# Reshaping a minibinder against a peptidase A2 domain-containing protein

Target sequence: MTNLQLTALNSRFYAPCTAHGEKIRNLHAMIDTGSNVTAVRSDICQDLSLLHAGTLPMGCVHGAHADMLVQRYFCTITLGKKDRRIIVYELGKLVEGGNAIDAILGLNMLEGCRMTLDWERMEGTLEV

Starting 64-residue minibinder: GPTVRVLVQKLKDPKDPGGIMYRISTTIIPPDGKNPENVVVEFSGKDSEEQARRWLKRLPRFFQ

This is the structural model for those sequences.
């Protein structure tokens, strides 16, 4: 079990993790308990040469049937000492953060973890 | 590990008369059998067969 110290910025919490493709890259990853999925910035997906996992419609209300297609990739993400083999969505079609956000960690990455957040002290921990 | 089922189809490219495309449909079933994932990738153009072969070669490595 690994206890990660979270970084707080603007009332959001970030976890240190790495993404693995043809190379390994550190991610500045925002925790988002409101997301079922994990997303990684498009240029990072390309830099890591991640294996294409097709596209999915993200649900769009332009007209009766309009959908936006979002690119997906197979990606291994290491959080703490655990490697998780998941499909990530391309960030930039789901949510565009500032330049400091490399990824969004959703529920598929947070399952099985214990998280403690303190907005008074702006501190957080994630036990993986 | 997960069960991975793969179907490869050689199809006519709807956007290029006389052209060929390859569609690879992959179903990934977790060990508990819940929430299978479906992945469809398509390759078009003169390099499509080679692109499909390269993709198929990389897929098993991800599940190792």
């Amino acid at each position: 079990m690994t206890n990660l110290q979270l970084t707080a910025l603007n009332s959001r919490f970030y976890a240190p993790c790495t993404a693995h493709g043809e190379k390994i890259r550190n991610l500045h990853a925002m925790i988002d308990t409101g997301s079922n999925v994990t997303a990684v910035r498009s240029d990072i997906c390309q830099d890591l040469s991640l294996l294409h996992a097709g596209t999915l419609p993200m649900g769009c209300v332009h007209g009766a049937h309009a959908d936006m297609l979002v690119q997906r990739y197979f990606c291994t993400i290491t959080l703490g000492k655990k490697d998780r083999r998941i499909i990530v969505y391309e960030l930039g079609k789901l949510v565009e953060g500032g330049n400091a956000i490399d990824a969004i960690l959703g529920l598929n990455m947070l399952e099985g973890c214990r998280m403690t957040l303190d907005w008074e002290r702006m501190e957080g921990t994630l036990e993986v | 590990g997960p069960t991975v089922r793969v179907l490869v189809q050689k199809l006519k490219d709807p956007k290029d008369p006389g052209g060929i495309m390859y569609r690879i449909s992959t179903t990934i079933i977790p060990p508990d059998g819940k929430n299978p994932e479906n992945v469809v990738v398509e390759f078009s153009g003169k390099d499509s067969e080679e692109q499909a072969r390269r993709w198929l070669k990389r897929l098993p490595r991800f599940f190792q």

The site on this peptidase A2 domain-containing protein spanned several strands and the S49–H52 loop, with hydrophobic L51 and F74 alongside charged R72 and R85. The binder met it mainly through its third strand and its helix. All structures and outcomes here were computed, not measured.

Each candidate was built from, and compared with, the best design so far, the incumbent. Residues are the binder's unless marked as the target's.

## 1. E37→D, R58→K

Strand residue E37 formed a salt bridge with target R72 and touched target I87. Helix residue R58 lay against target L51 and hydrogen-bonded to the backbone of target S49. The swaps were predicted to destabilize the complex greatly. The salt bridge and target L51 contact survived, but the other two interactions vanished, probably because the shorter side chains lacked reach.

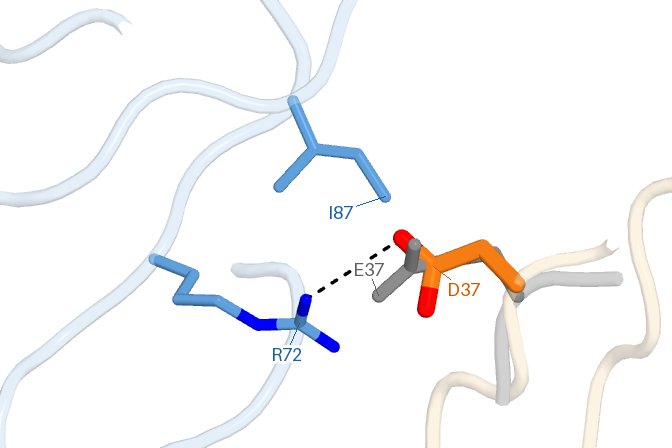
E37→D near target R72 and I87, with the old side chain gray, the new one orange and target residues blue. Here and below, any dashes link polar atoms that lie close in one sampled model; the description keeps to bonds found in a majority of the models.

## 2. E37→I, F63→L

E37 paired with target R72, while helix residue F63 rested on target F74. This candidate was expected to associate far less readily than the incumbent. No reliable pose emerged, perhaps because a charge pair and an aromatic contact went together.

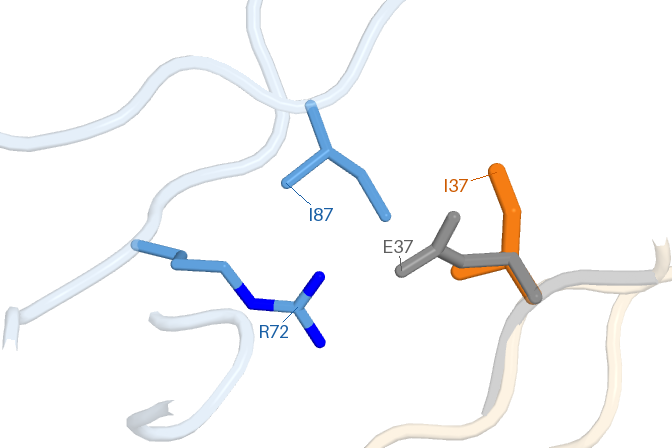
E37→I overlaid on the incumbent's pose, near target R72 and I87.

## 3. N35→D, W55→Y, L59→F

Loop residue N35 had no steady contact. In the helix, W55 touched target L51 and hydrogen-bonded to target H52's backbone, while L59 touched target L51 and F74. Modelled binding worsened sharply. Both new rings kept those contacts and K34 gained a salt bridge with target E111, but N38 lost its backbone hydrogen bond to target R72, suggesting a shifted strand.

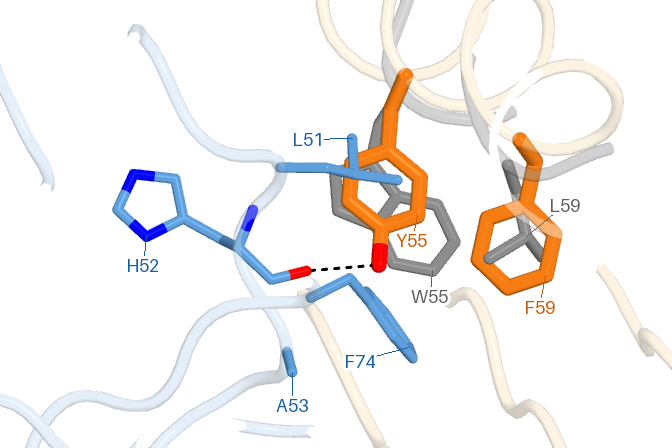
W55→Y and L59→F near target L51, H52 and F74.

## 4. E37→D, V39→L, F62→Y

E37 contacted target R72 and I87, its strand neighbor V39 target A53 and F74, and helix residue F62 target F74, C75 and R85. Incorporating the swaps reduced predicted affinity. D37 lost target I87, and Y62 traded target R85 for target L51. New salt bridges from R58 and R61 to target E22 apparently could not compensate.

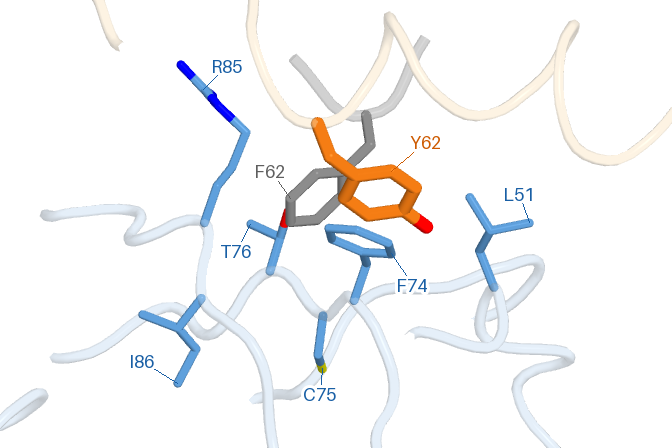
F62→Y near target L51, F74, C75 and R85.

## 5. E37→Y, V41→Q, F63→R

E37 paired with target R72, strand residue V41 sat against target H52 and A53, and F63 met target F74. Computed binding fell far below the incumbent's. The placement was uncertain, but losing the acid while making two hydrophobic contacts polar was a plausible cause.

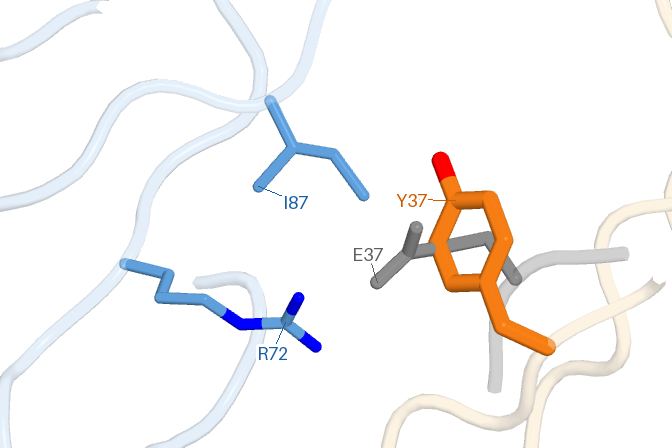
E37→Y overlaid on the incumbent's pose, near target R72 and I87.

## 6. V39→F, L59→Q, F62→M

All three original residues touched target F74. With the incumbent as baseline, the swaps greatly lowered predicted affinity. No dependable arrangement was found. Extra bulk, a polar amide and a lost ring may together have spoiled the pocket around target F74.

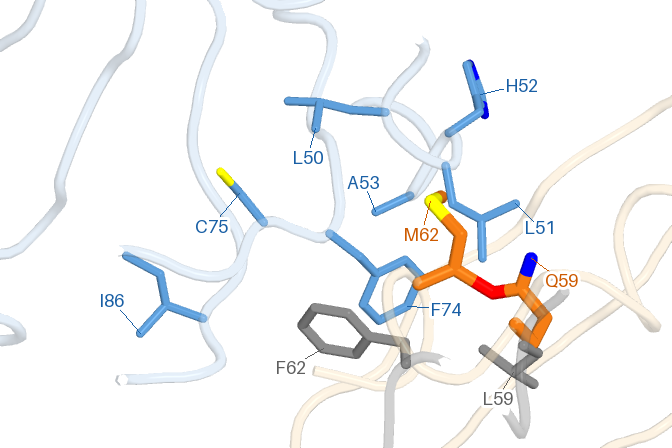
F62→M and L59→Q overlaid on the incumbent's pose, near target L51, F74 and C75.

## 7. Q9→E, W55→Y

Q9, in the first strand, had no steady contact, whereas W55 engaged target L51 and H52. The pair destabilized the modelled complex. Y55 retained both the packing and the hydrogen bond, so the contacts did not explain the loss. The smaller ring or the added charge could have mattered.

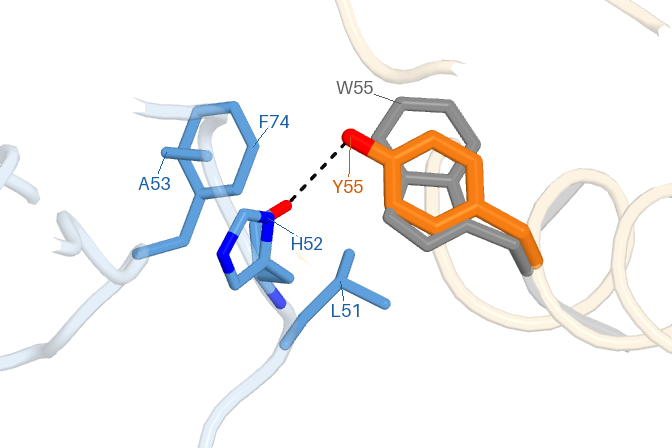
W55→Y near target L51 and H52.

## 8. K15→D, I28→L, L59→F

Loop residue K15 had no steady partner. I28, in the second strand, touched target F74, as did L59, which also met target L51. The candidate was predicted to associate much less readily. Its contact partners were unchanged, leaving the cause unclear, though altered side-chain shapes may have fitted poorly.

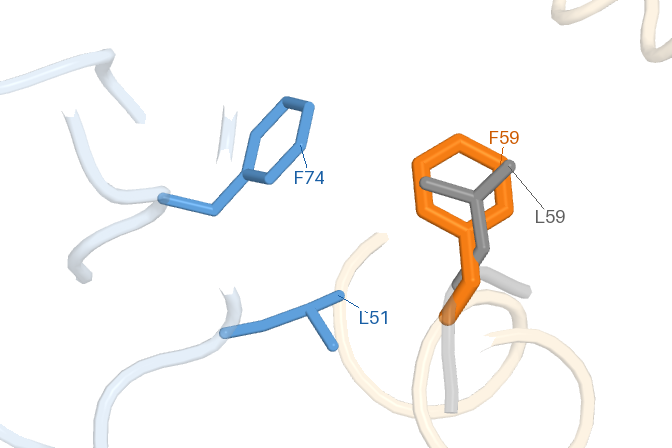
L59→F near target L51 and F74.

## 9. V39→L, W55→T, R58→Q

V39 touched target A53 and F74, while W55 and R58 held the target's S49–H52 loop. Predicted binding worsened greatly, with no trustworthy pose. Shortening both loop-gripping side chains probably sacrificed packing and hydrogen bonds.

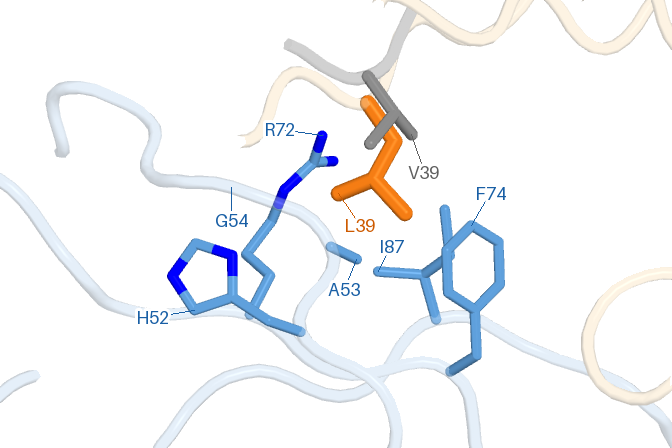
V39→L overlaid on the incumbent's pose, near target A53 and F74.

## 10. E37→D, V41→L, F62→Y

E37 contacted target R72 and I87, V41 target H52 and A53, and F62 target F74, C75 and R85. These swaps cut expected affinity sharply. D37 lost target I87, L41 shifted from target A53 to G54, Y62 touched only target L51 and F74, and V39 lost target F74. Candidate 4 shared two swaps and suffered less, hinting that leucine fitted worse at 41 than at 39.

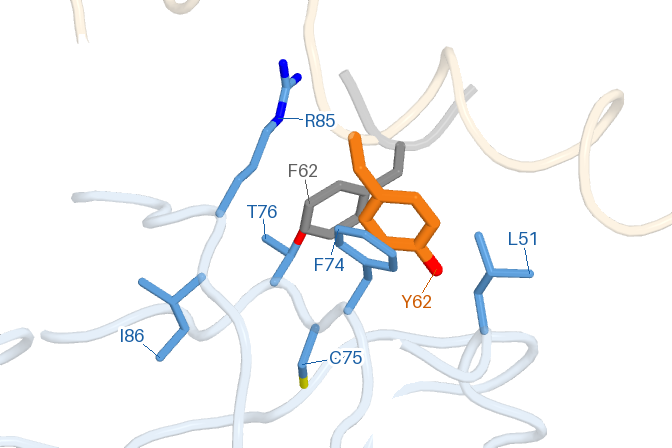
F62→Y near target L51, F74, C75 and R85.

## 11. R58→E, L59→Y, F62→Y

Between them, these helix residues covered target S49, L51, F74, C75 and R85. Modelled binding was far down against the incumbent, and the pose was unresolved. Glutamate cannot donate arginine's hydrogen bond, and the tyrosines may have crowded a hydrophobic patch.

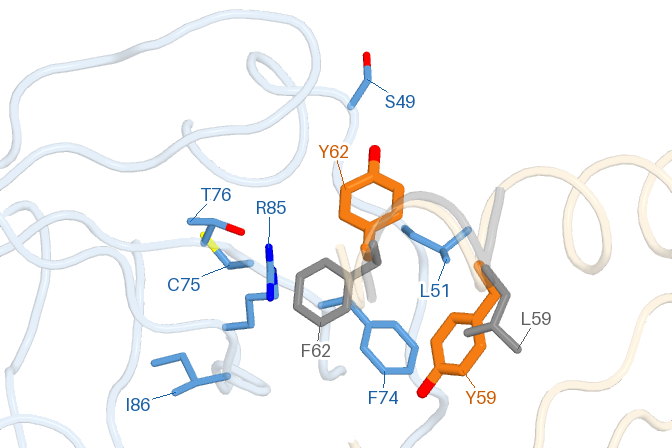
F62→Y and L59→Y overlaid on the incumbent's pose, near target L51, F74 and C75.

## 12. V41→I, R58→A, F63→N

V41 touched target H52 and A53, R58 target S49 and L51, and F63 target F74. Relative to the incumbent, computed affinity dropped steeply. No convincing pose formed, plausibly because alanine removed a hydrogen-bond donor and asparagine removed hydrophobic surface.

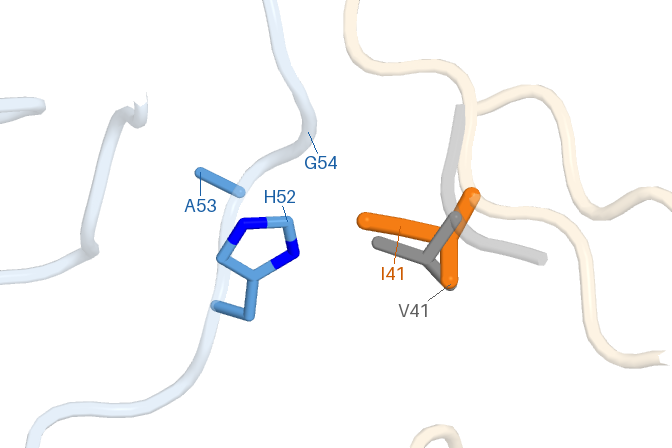
V41→I near target H52, A53 and G54.

## 13. I28→Y, V39→Y, V41→S

I28 and V39 rested on target F74, and V41 on target H52 and A53. The swaps were predicted to destabilize the complex severely. The binder could not be placed reliably, and two tyrosines may have been too bulky for this sheet face.

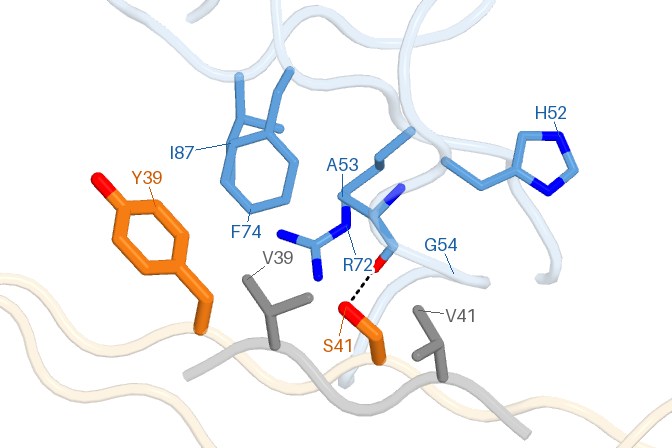
V39→Y and V41→S near target H52, A53 and F74.

## 14. V40→T, V41→H, F63→Y

Strand residue V40 grazed target G54 and T55, V41 met target H52 and A53, and F63 met target F74. The candidate was expected to associate far less readily. With no credible pose, the cost of burying new polar groups remained only a possible explanation.

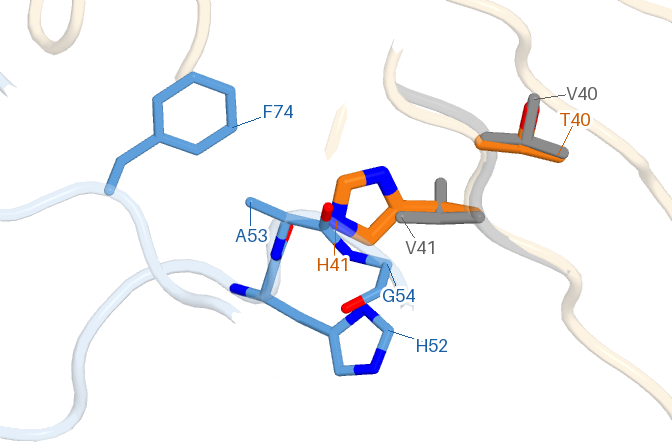
V41→H and V40→T overlaid on the incumbent's pose, near target H52, A53 and G54.

## 15. V40→R, Q64→M

V40 brushed target G54 and T55, and terminal Q64 made a backbone hydrogen bond with target R85. Predicted binding worsened. Both interactions persisted, so contacts offered no explanation, although losing valine's preference for strands might have contributed.

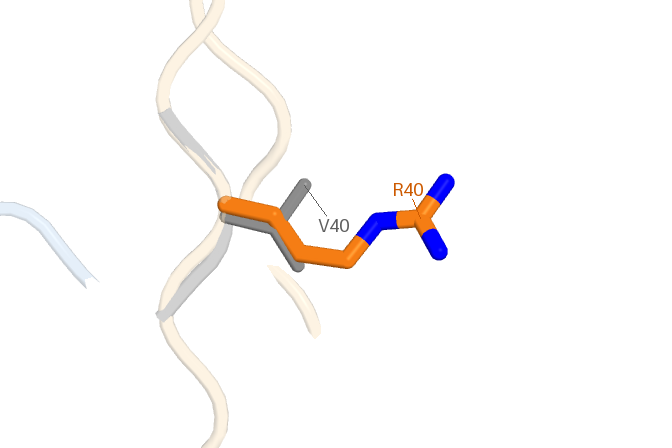
V40→R, with no target residue near enough to draw.

## 16. E37→L, W55→F, F63→V

E37 paired with target R72, W55 hydrogen-bonded to target H52, and F63 touched target F74. Incorporating the swaps greatly reduced modelled affinity. The binder adopted a different pose, with L37 on target T33, L110 and C113, F55 on target W119, and V63 without a steady partner. Losing two polar anchors and a ring probably undermined the original placement.

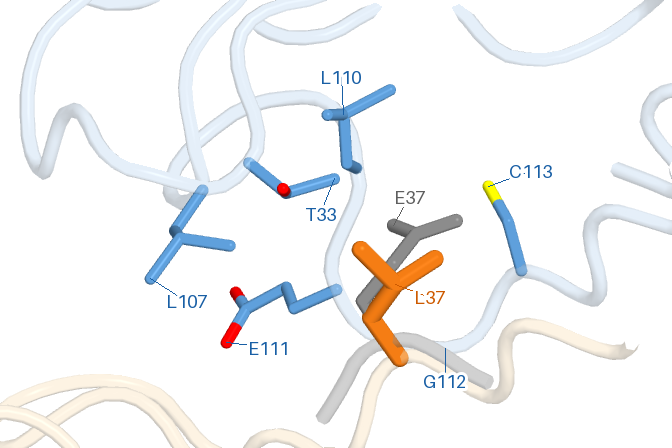
E37→L near target T33, L110 and C113, with the old binder overlaid on the new pose.

## 17. V41→Y, R58→A, F62→Y

V41 and R58 contacted the target's S49–A53 stretch, and F62 touched target F74, C75 and R85. Computed binding was sharply down, without a well-defined pose. Crowding by the tyrosines and loss of arginine's hydrogen bond were both plausible causes.

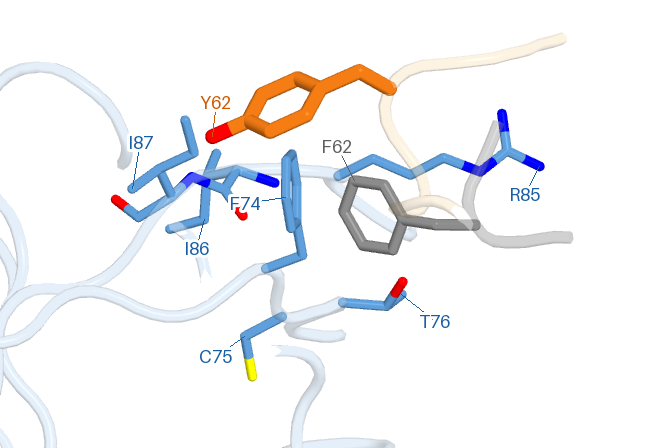
F62→Y overlaid on the incumbent's pose, near target F74, C75 and R85.

## 18. K12→P, N38→F

K12, in the first strand, had no steady contact, while N38 made a backbone hydrogen bond with target R72. Against the incumbent, the pair raised predicted affinity, and both swaps were carried forward. F38 kept that bond and P12 gained no partner, so contacts did not explain the gain. Phenylalanine suits strands better than asparagine and proline restricts the backbone, so either might have steadied the fold.

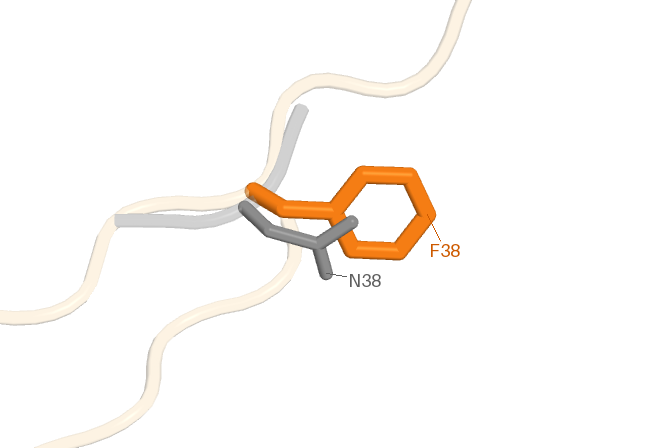
N38→F, with no target residue near enough to draw.

## 19. K15→R, T26→V, P60→K

These residues sat in a loop, the second strand and the helix, respectively, none steadily touching the target. The swaps were predicted to stabilize the complex further and were kept. The new residues also lacked steady contacts, but W55 now reached target F74. Removing proline may have regularized the helix, or valine firmed up the sheet, but no swap was tested alone.

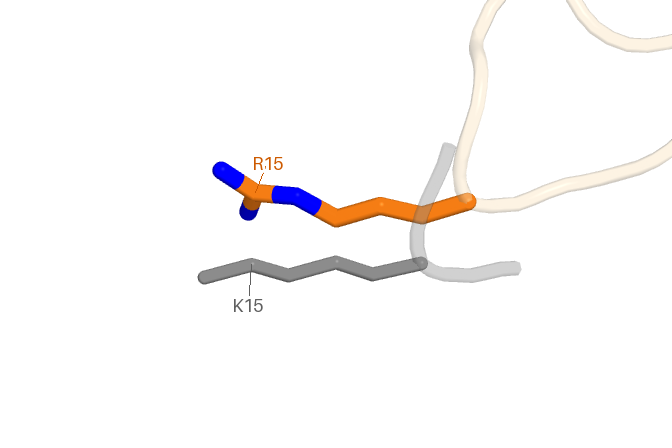
K15→R, with no target residue near enough to draw.

## The final design and what this target wants

The best design carried K12→P, K15→R, T26→V, N38→F and P60→K. It had better predicted binding than the start and a confidently modelled interface.

Final sequence: GPTVRVLVQKLPDPRDPGGIMYRISVTIIPPDGKNPEFVVVEFSGKDSEEQARRWLKRLKRFFQ

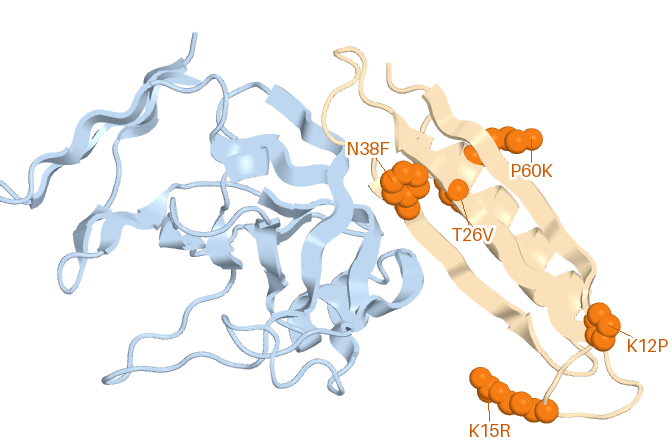
The final complex, with the target pale blue, the binder pale orange and side chains changed from the start as orange spheres.

The predictions favored a close hydrophobic fit around target L51 and F74, made from aliphatic I28, V39 and L59 and aromatic W55, F62 and F63. W55 and R58 also supplied hydrogen bonds to the target loop's backbone. Backbone hydrogen bonds tied F38 to target R72, and F62, F63 and Q64 to target R85.

Glutamate at 37 and valine at 41 were retained too, although the final interface featured E37 only against target I87, without its salt bridge, and V41 was no longer a main contact.

The predictions disfavored candidates that enlarged the aliphatic residues, made the hydrophobic patch polar, or shortened residues 37, 55 or 58, even conservatively. Because swaps always came in groups, these individual preferences remain inferences. What fared best in the models was preserving the contacting side chains while changing the scaffold behind them.